Redesigning a minibinder against a thioesterase-superfamily protein

The target is a thioesterase-superfamily protein from Phyllobacteriaceae, and the sequence shown may be one domain of it.

Target sequence: MIPDQAIRTEIVPRVSETDGAGHINNVTSAIWFEAGRREIFRAITPELSFDRWAVALISMEIRYKRQIYLASEVSVLTWIRAIGRTSFQVNEVIIQNGSVCSVGRCTYVHIDYAADKPAPIPQDVRYRLERLLADTPDFDGEFIR

The binder is a 65-residue minibinder.

Starting design: SIADLMLRAVRADPDADLDGGDWTITYDARPDDDGNVTITITYTNNDDLSDTYRARPRTFDLAEQ

Structure prediction before any mutation:
Amino acid sequence: MIPDQAIRTEIVPRVSETDGAGHINNVTSAIWFEAGRREIFRAITPELSFDRWAVALISMEIRYKRQIYLASEVSVLTWIRAIGRTSFQVNEVIIQNGSVCSVGRCTYVHIDYAADKPAPIPQDVRYRLERLLADTPDFDGEFIR
Amino acid sequence: SIADLMLRAVRADPDADLDGGDWTITYDARPDDDGNVTITITYTNNDDLSDTYRARPRTFDLAEQ
């Protein structure tokens, strides 16, 4: 389900992220997924330099499968599922103690900075995205669609 | 951040109860002609797909983001 290409980001849960019953709040996963995507963007746009291109997050789905607890670290695993002409799709997973706790997927669109419209992904970015690309049909089955 | 928006919407929603099940949360952004974007968050119960709930939409001015 998780490919070798996935980028791994380690997260230490914080007390402020709990729901008062010792569990991490159900949707804190979205914050942690954003941390994993920062590492994707670091890999495809060195120095996080967005001077020449922009992206918009147009959709995101998160499936909450298991409780996440304060006492243990979590791993966020992030990879590219698909690369279109103007868009790319990200798959993401949160693991704690060897168990899959949250799964997510989202779509980014390259926006032409001057025209404020979707534009083809720059070729150098496309090559870097391709290094993180993995066909993971098992993961697709985690979502209704 | 978008994660902050999702967290606030779920926490503020008196009708959402995600602790009791297997749920998918879907975020969509829809721009309009006035330079705004409307963000919709949908909760779907994976054990009963007819049990679907949409949080109140939030609208943002793109110029201020």

The site on the target combines a helix and a strand. The helix offers Asn26, Val27, Ala30, Ile31 and Glu34; the strand runs from Ala56 to Tyr64, with Lys65, Gln67 and Ile144 in nearby loops. In the starting design, the binder's first strand lay alongside the target strand, with backbone hydrogen bonds from Trp23 to Tyr64, Ile25 to Ile62, Tyr27 to Met60 and Ala29 to Ile58. Binder helix 1 added Met6 against Met60 and Val10 against Val27. At the edges, Asp22 formed a salt bridge with Arg63, and Leu49 sat against Ile144.

The structures and the changes in binding were all computed with a structure prediction model; nothing was measured in the lab.

Mutant 1. The swap was Met6→Tyr, in binder helix 1. Met6 had lain against the target's Met60. The likely effect of Met6→Tyr was that predicted binding got weaker, so Met6 stayed. The model could not place Tyr6 with confidence. A plausible reason is that a bulky ring with a polar hydroxyl suited this nonpolar spot less well than a flexible methionine.

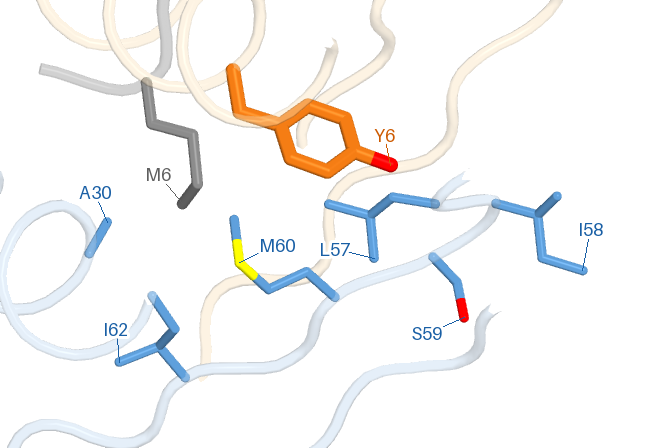
Met6→Tyr on the binder, with the old side chain in gray, the new one in orange and target residues including Leu57, Ile58 and Met60 in blue. Only one of the repeated predictions is pictured each time, with dashes for its possible hydrogen bonds; the description keeps to bonds found in a majority of the models.

Mutant 2. Two swaps were made together in binder strand 1: Trp23→Phe and Pro31→Phe. Trp23 had given a backbone hydrogen bond to the target's Tyr64, while Pro31 had no lasting contact. Engineered into the best design so far, the pair tightened predicted binding to the target, and both swaps were carried forward. Phe23 kept the backbone bond and added packing on Tyr64, and Phe31 settled against Ile58. Nearby, the side chain of Asp17 gained a hydrogen bond to the backbone of Asn26, and Thr24 a contact with Arg63. The added nonpolar contact probably helped, but the two shares could not be separated.

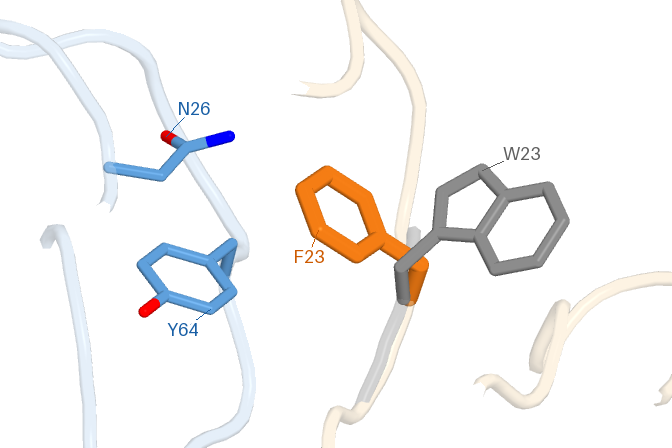
Trp23→Phe on the binder, beside Asn26 and Tyr64 of the target.

Mutant 3. Here Leu7→Lys was examined, in binder helix 1. Leu7 had packed on the target's Ala30 and Glu34. Predicted binding was greatly diminished by it, and Leu7 was kept. Lys7 had no confident position in the model. Its positive charge might have been expected to suit Glu34, but the likelier story is that a charged side chain was a poor replacement for a greasy one against the target helix.

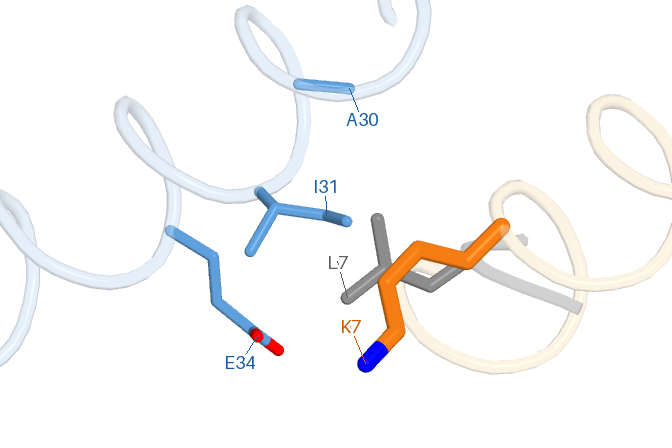
Leu7→Lys, with the variant laid onto the earlier design's pose, near Ala30, Ile31 and Glu34 of the target.

Mutant 4. Two strand residues were changed at once: Thr24→Tyr and Phe31→Val. Thr24 had touched the target's Glu61 and Arg63, and Phe31 had packed on Ile58. Predicted binding of the binder after the double swap was far worse than that of the best design so far, which was left unchanged. Neither new side chain was placed with confidence. Valine offers less nonpolar surface than phenylalanine, and tyrosine is much bulkier than threonine; either change could have done the harm, and the mutant does not say which.

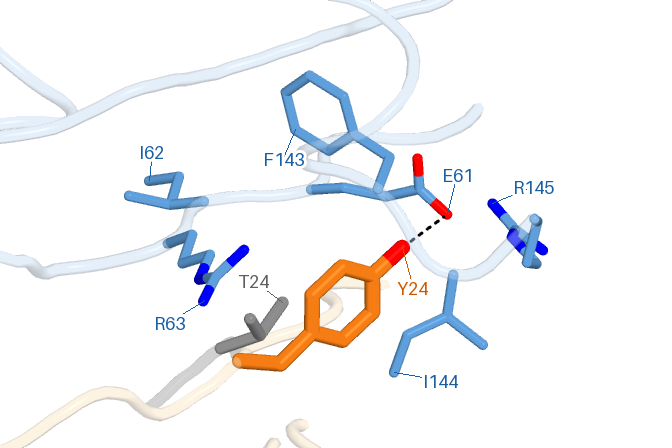
Thr24→Tyr on the binder, with target residues including Glu61, Arg63 and Ile144.

Mutant 5. The swaps were Ile2→Met, near the start of helix 1, and Asp19→Asn, in the loop before strand 1. Ile2 had packed on the target's Ala56. The binder's Asp19 had sat close to the target's own Asp19, which carries the same charge. By the model's reckoning, this variant was a stronger binder than the best design so far, and both swaps were kept. Met2 still packed on Ala56, and Asn19 made only slight contact with Asn26. Relief of the charge repulsion is a reasonable explanation, though the pair was not tested apart here.

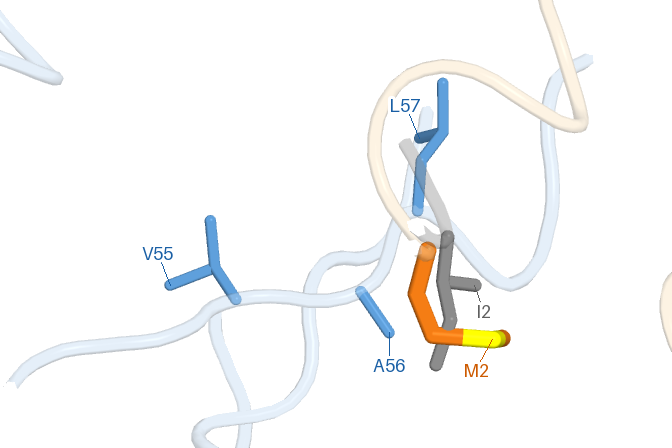
Ile2→Met on the binder, beside Val55, Ala56 and Leu57 of the target.

Mutant 6. Met2→Tyr in helix 1 was combined with Asp17→Ala in the following loop. Met2 had packed on the target's Ala56. Asp17 had lain against Asn25, and its side chain had hydrogen-bonded to the backbone of Asn26. The double swap was classed as affinity-reducing by prediction, and neither change was kept. Tyr2 found no lasting contact, and Ala17 merely grazed Asn26. Alanine has no polar group with which to replace the lost side-chain hydrogen bond, but the change at position 2 may have contributed as well.

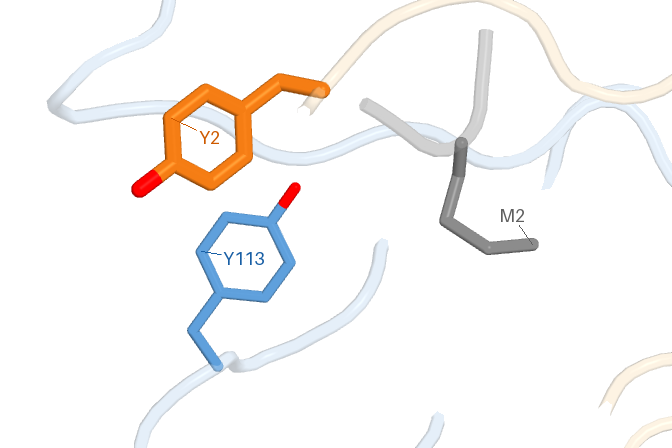
Met2→Tyr, with the old binder laid onto the new pose, near Tyr113 of the target.

Mutant 7. The swap was Phe23→Trp, in strand 1. Phe23 had packed on the target's Tyr64 and given it a backbone hydrogen bond. The likely effect of Phe23→Trp was that predicted binding got much weaker, so Phe23 stayed. Trp23 held on to the backbone bond but not the packing. The neighboring loop also let go of the target: Ala16 lost its backbone hydrogen bond to Asn26, and Asp17 lost its contacts with Asn25 and Asn26. The larger tryptophan ring probably fitted less well here.

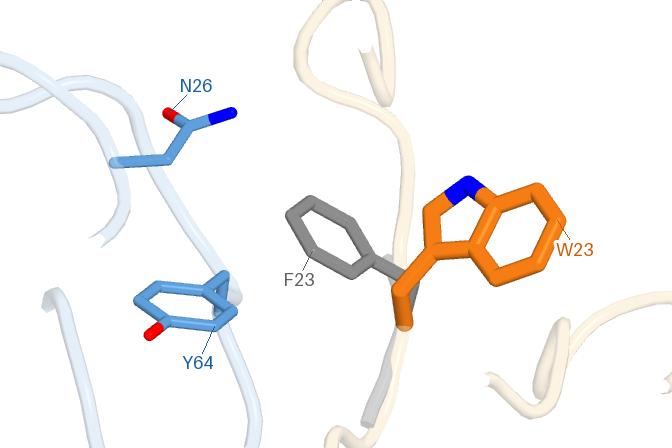
Phe23→Trp on the binder, beside Asn26 and Tyr64 of the target.

Mutant 8. The swap was Val10→Gln, in helix 1. Val10 had packed on the target's Val27 and Ala30. Engineered into the best design so far, Val10→Gln tightened predicted binding to the target and was carried forward. Gln10 itself made only slight contact with Val27. Around it, Leu7 gained Val27 but lost Glu34, Phe23 gained Asn26, and the loop gave up Ala16's backbone bond to Asn26 and Asp17's packing on Asn25. With gains and losses so mixed, the contacts do not really explain the improvement.

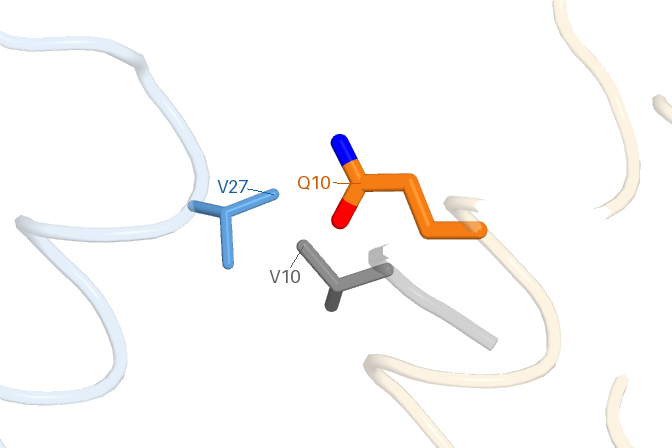
Val10→Gln, with the old binder laid onto the new pose, beside Val27 of the target.

Mutant 9. Here Phe23→Val was examined. In the current best design, Phe23 packed on the target's Asn26 and Tyr64 and made its backbone hydrogen bond to Tyr64. Predicted binding was diminished by the swap, and Phe23 was retained. Val23 kept only the backbone bond, and Met6 in helix 1 lost its contact with Ile58. Valine is smaller and has no aromatic ring, which probably left too little side chain to cover Asn26 and Tyr64.

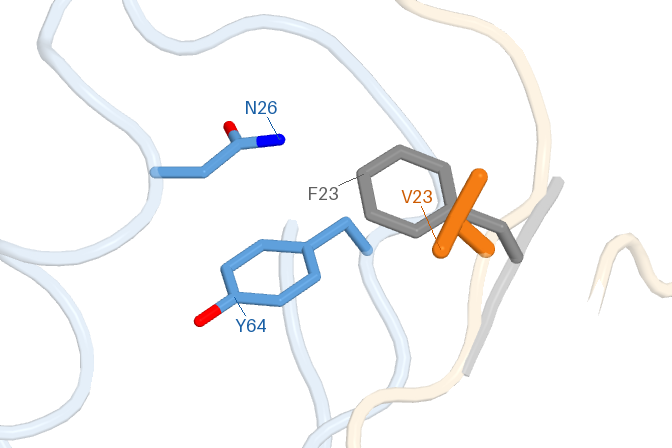
Phe23→Val on the binder, beside Asn26 and Tyr64 of the target.

Mutant 10. Phe23→Trp was tried a second time, now with Gln10 in the background. Phe23 had the same contacts as before, with Asn26 and Tyr64. Predicted binding of the binder after Phe23→Trp was worse than that of the best design so far, and the swap was dropped. Trp23 again kept the backbone bond without the packing. Met6 lost Ile58, while Ser1 gained a hydrogen bond to Glu34. As in mutant 7, tryptophan's extra size is the likely problem.

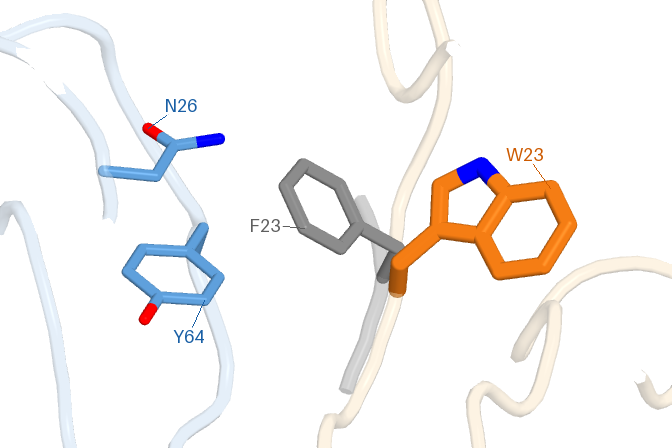
Phe23→Trp on the binder in the later background, beside Asn26 and Tyr64 of the target.

Mutant 11. The swap was Thr26→Asn, in the middle of strand 1. Thr26 had packed on the target's Glu61. By the model's reckoning, the Thr26→Asn variant was about as good a binder as the best design so far, and it was not adopted. Asn26 of the binder made a hydrogen bond to Glu61 in place of the packing. One polar side chain replaced another beside a charged residue, and the exchange seems to have been roughly even.

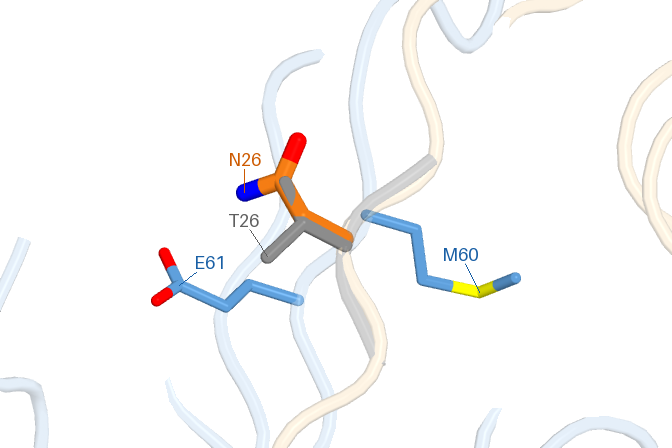
Thr26→Asn on the binder, beside Met60 and Glu61 of the target.

Mutant 12. The swap was Ala3→Leu, in helix 1. Ala3 had only brushed against the target's Glu34 and Leu57. The swap was classed as affinity-enhancing by prediction, and Leu3 was carried forward. It packed on Ala30, Glu34 and Met60, bridging the target's helix and strand, although Leu7 gave up its contact with Ala30. The larger nonpolar side chain probably covered surface that alanine was too short to reach.

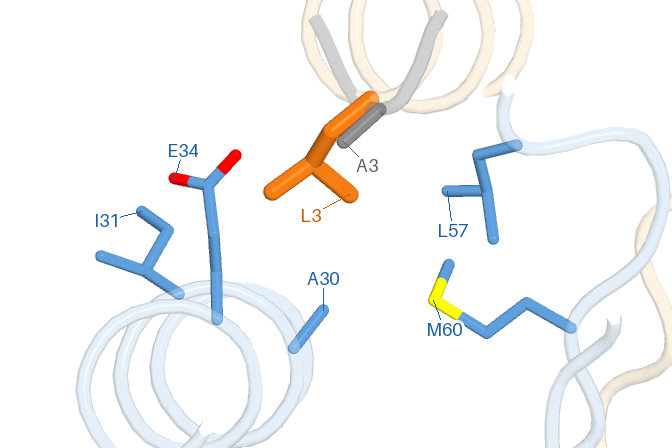
Ala3→Leu on the binder, with target residues including Ala30, Glu34, Leu57 and Met60.

Mutant 13. Asn19→Asp in the loop was paired with Ala29→Ile in strand 1. Asn19 had no lasting contact; Ala29 packed on the target's Ile58 and shared a backbone hydrogen bond with it. The likely effect of the two swaps was that predicted binding got weaker, and both were discarded. Asp19 touched nothing steadily. Ile29 kept its bond and packed on Leu57 and Ile58, Phe31 gained Ala56, and Leu3 exchanged Met60 for Ile31, while Thr24 lost Glu61. The contacts do not settle the cause, though the restored negative charge near the target's Asp19 may have hurt.

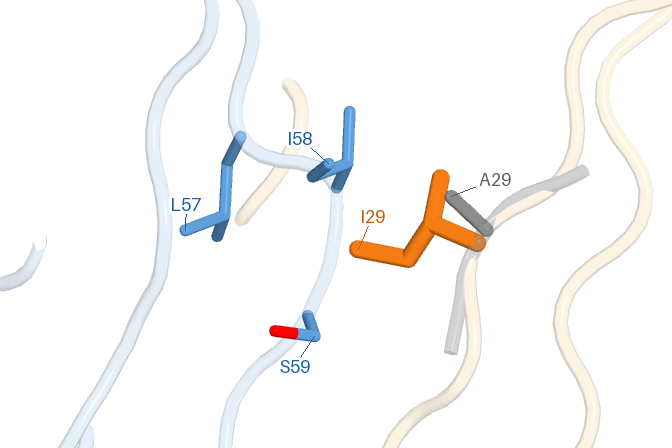
Ala29→Ile on the binder, beside Leu57, Ile58 and Ser59 of the target.

Mutant 14. The swap was Ile25→Tyr, in strand 1. Ile25 had packed on the target's Tyr64 and shared a backbone hydrogen bond with Ile62. Engineered into the best design so far, Ile25→Tyr greatly loosened predicted binding to the target, and Ile25 stayed. Tyr25 kept both contacts and even added a hydrogen bond to Asn26, and the binder's Asn46 reached Arg63. But Phe23 lost its packing on Asn26 and Tyr64, and Thr24 lost Glu61. The bulkier tyrosine probably crowded out Phe23.

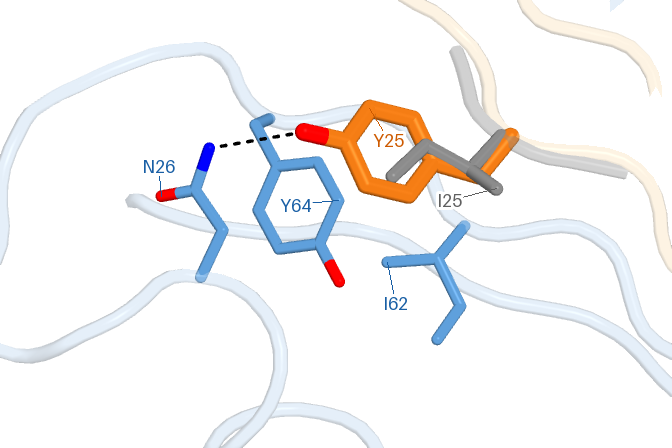
Ile25→Tyr on the binder, beside Asn26, Ile62 and Tyr64 of the target.

Mutant 15. Here Ala29→Arg was examined. Ala29 had packed on the target's Ile58 and shared a backbone hydrogen bond with it. Predicted binding was greatly diminished by the swap, and Ala29 was kept. Arg29 retained both contacts, and the only listed loss was Thr24's packing on Glu61, so the contacts hardly account for so large a drop. A long, charged side chain among nonpolar target residues is the likely difficulty.

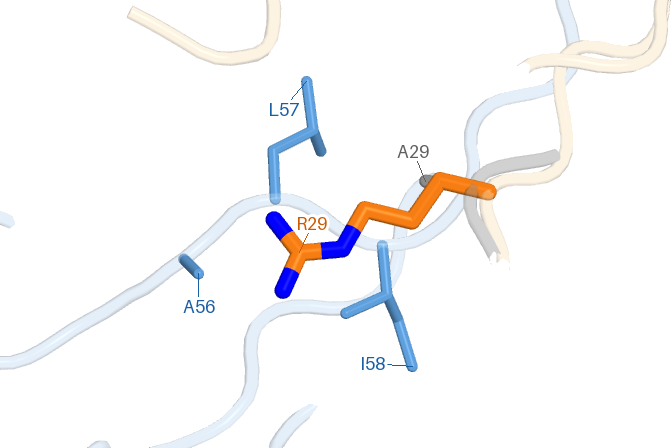
Ala29→Arg on the binder, beside Ala56, Leu57 and Ile58 of the target.

Mutant 16. The swaps were Met2→Ile and Phe23→Tyr. Met2 had packed on the target's Ala56 and Leu57, and Phe23 on Asn26 and Tyr64, with its backbone bond to Tyr64. Predicted binding of the binder after the double swap was about on par with that of the best design so far, and neither change was adopted. Ile2 kept only Leu57, and Leu3 lost Ala30. Tyr23 kept its bond and packing on Tyr64 and hydrogen-bonded to Asn26, as did Gln10. Tyrosine keeps an aromatic ring of similar size, which may be why position 23 tolerated it.

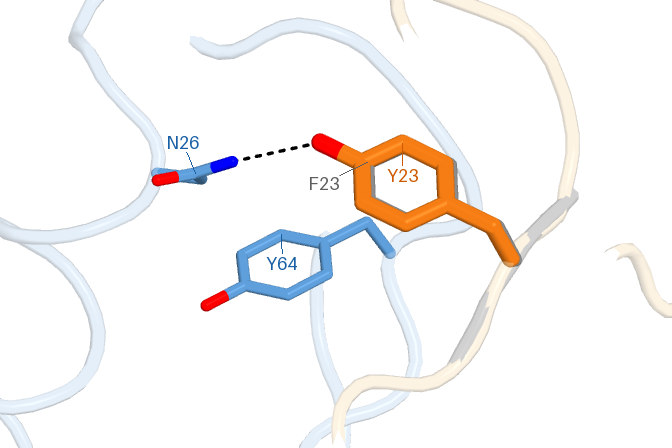
Phe23→Tyr on the binder, beside Asn26 and Tyr64 of the target.

Mutant 17. The swap was Ile25→Val, in strand 1. Ile25 had packed on the target's Tyr64 and shared a backbone hydrogen bond with Ile62. By the model's reckoning, the Ile25→Val variant was about as good a binder as the best design so far, which remained unchanged. Val25 kept both contacts, although Phe23 lost Asn26 and Thr24 lost Glu61. Valine is nonpolar and only slightly smaller than isoleucine, so a small effect is unsurprising.

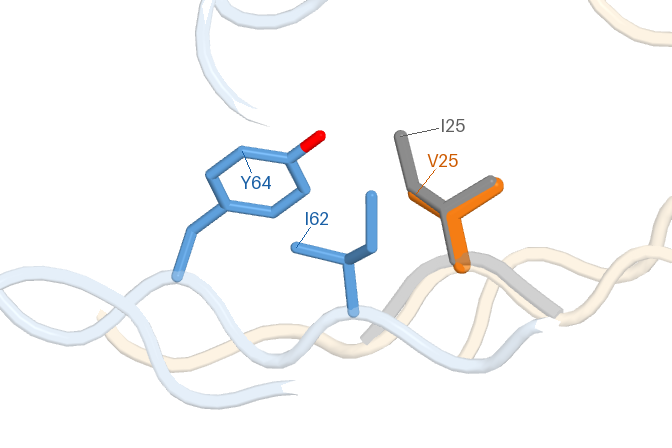
Ile25→Val on the binder, beside Ile62 and Tyr64 of the target.

Mutant 18. Met2→Ile was made alone. Met2 had packed on the target's Ala56 and Leu57. The swap was classed as roughly affinity-neutral by prediction, and Met2 stayed. Ile2 kept Leu57 but lost Ala56, and Leu3 lost Ala30. Both side chains are nonpolar and similar in size, which probably explains the small effect.

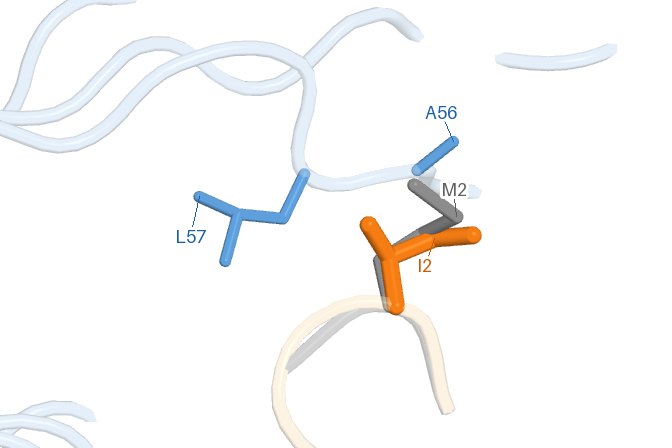
Met2→Ile on the binder, beside Ala56 and Leu57 of the target.

The overall best was therefore the design from mutant 12, which differs from the start by Ile2→Met, Ala3→Leu, Val10→Gln, Asp19→Asn, Trp23→Phe and Pro31→Phe. It was predicted to bind far more strongly than the starting design, with a confidently modelled interface.

Final design: SMLDLMLRAQRADPDADLNGGDFTITYDARFDDDGNVTITITYTNNDDLSDTYRARPRTFDLAEQ

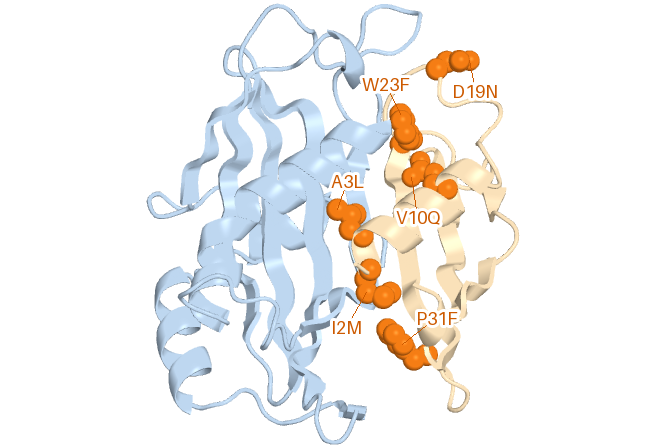
The whole final complex, with the target in pale blue, the binder in pale orange and the side chains that differ from the start shown as orange spheres.

What this target wants from a binder, as far as the predictions go, is a strand laid along Ile58 to Tyr64 and a greasy helix face beside it. In the helix, positions 3, 6 and 7 carry much of the contact. The predictions favor leucine at 3, methionine over tyrosine at 6, and leucine over lysine at 7. Position 2 accepts methionine or isoleucine about equally. Position 10 does not need a nonpolar residue, since glutamine was preferred to valine.

In the strand, position 23 wants an aromatic ring of moderate size. Phenylalanine was favored over tryptophan and valine, and tyrosine looked tolerable. Position 25 wants a compact nonpolar residue, isoleucine or valine, and not tyrosine. Position 26 can be threonine or asparagine facing Glu61. Position 29 is best left as alanine: arginine was strongly disfavored, while the case against isoleucine is weaker because it was tested only alongside a loop change. Phenylalanine at 31 and threonine at 24 belong to the best design, but neither was tested alone.

In the loop, a neutral residue at 19 seems wiser than another negative charge near the target's Asp19, and Asp17 may be worth keeping for its reach to Asn26, though both hints come from paired swaps. Above all, the predictions advise against placing charge on the nonpolar surface or adding bulk that pushes Phe23 off Tyr64. A backbone hydrogen bond that survives a swap is no guarantee that predicted binding will survive with it.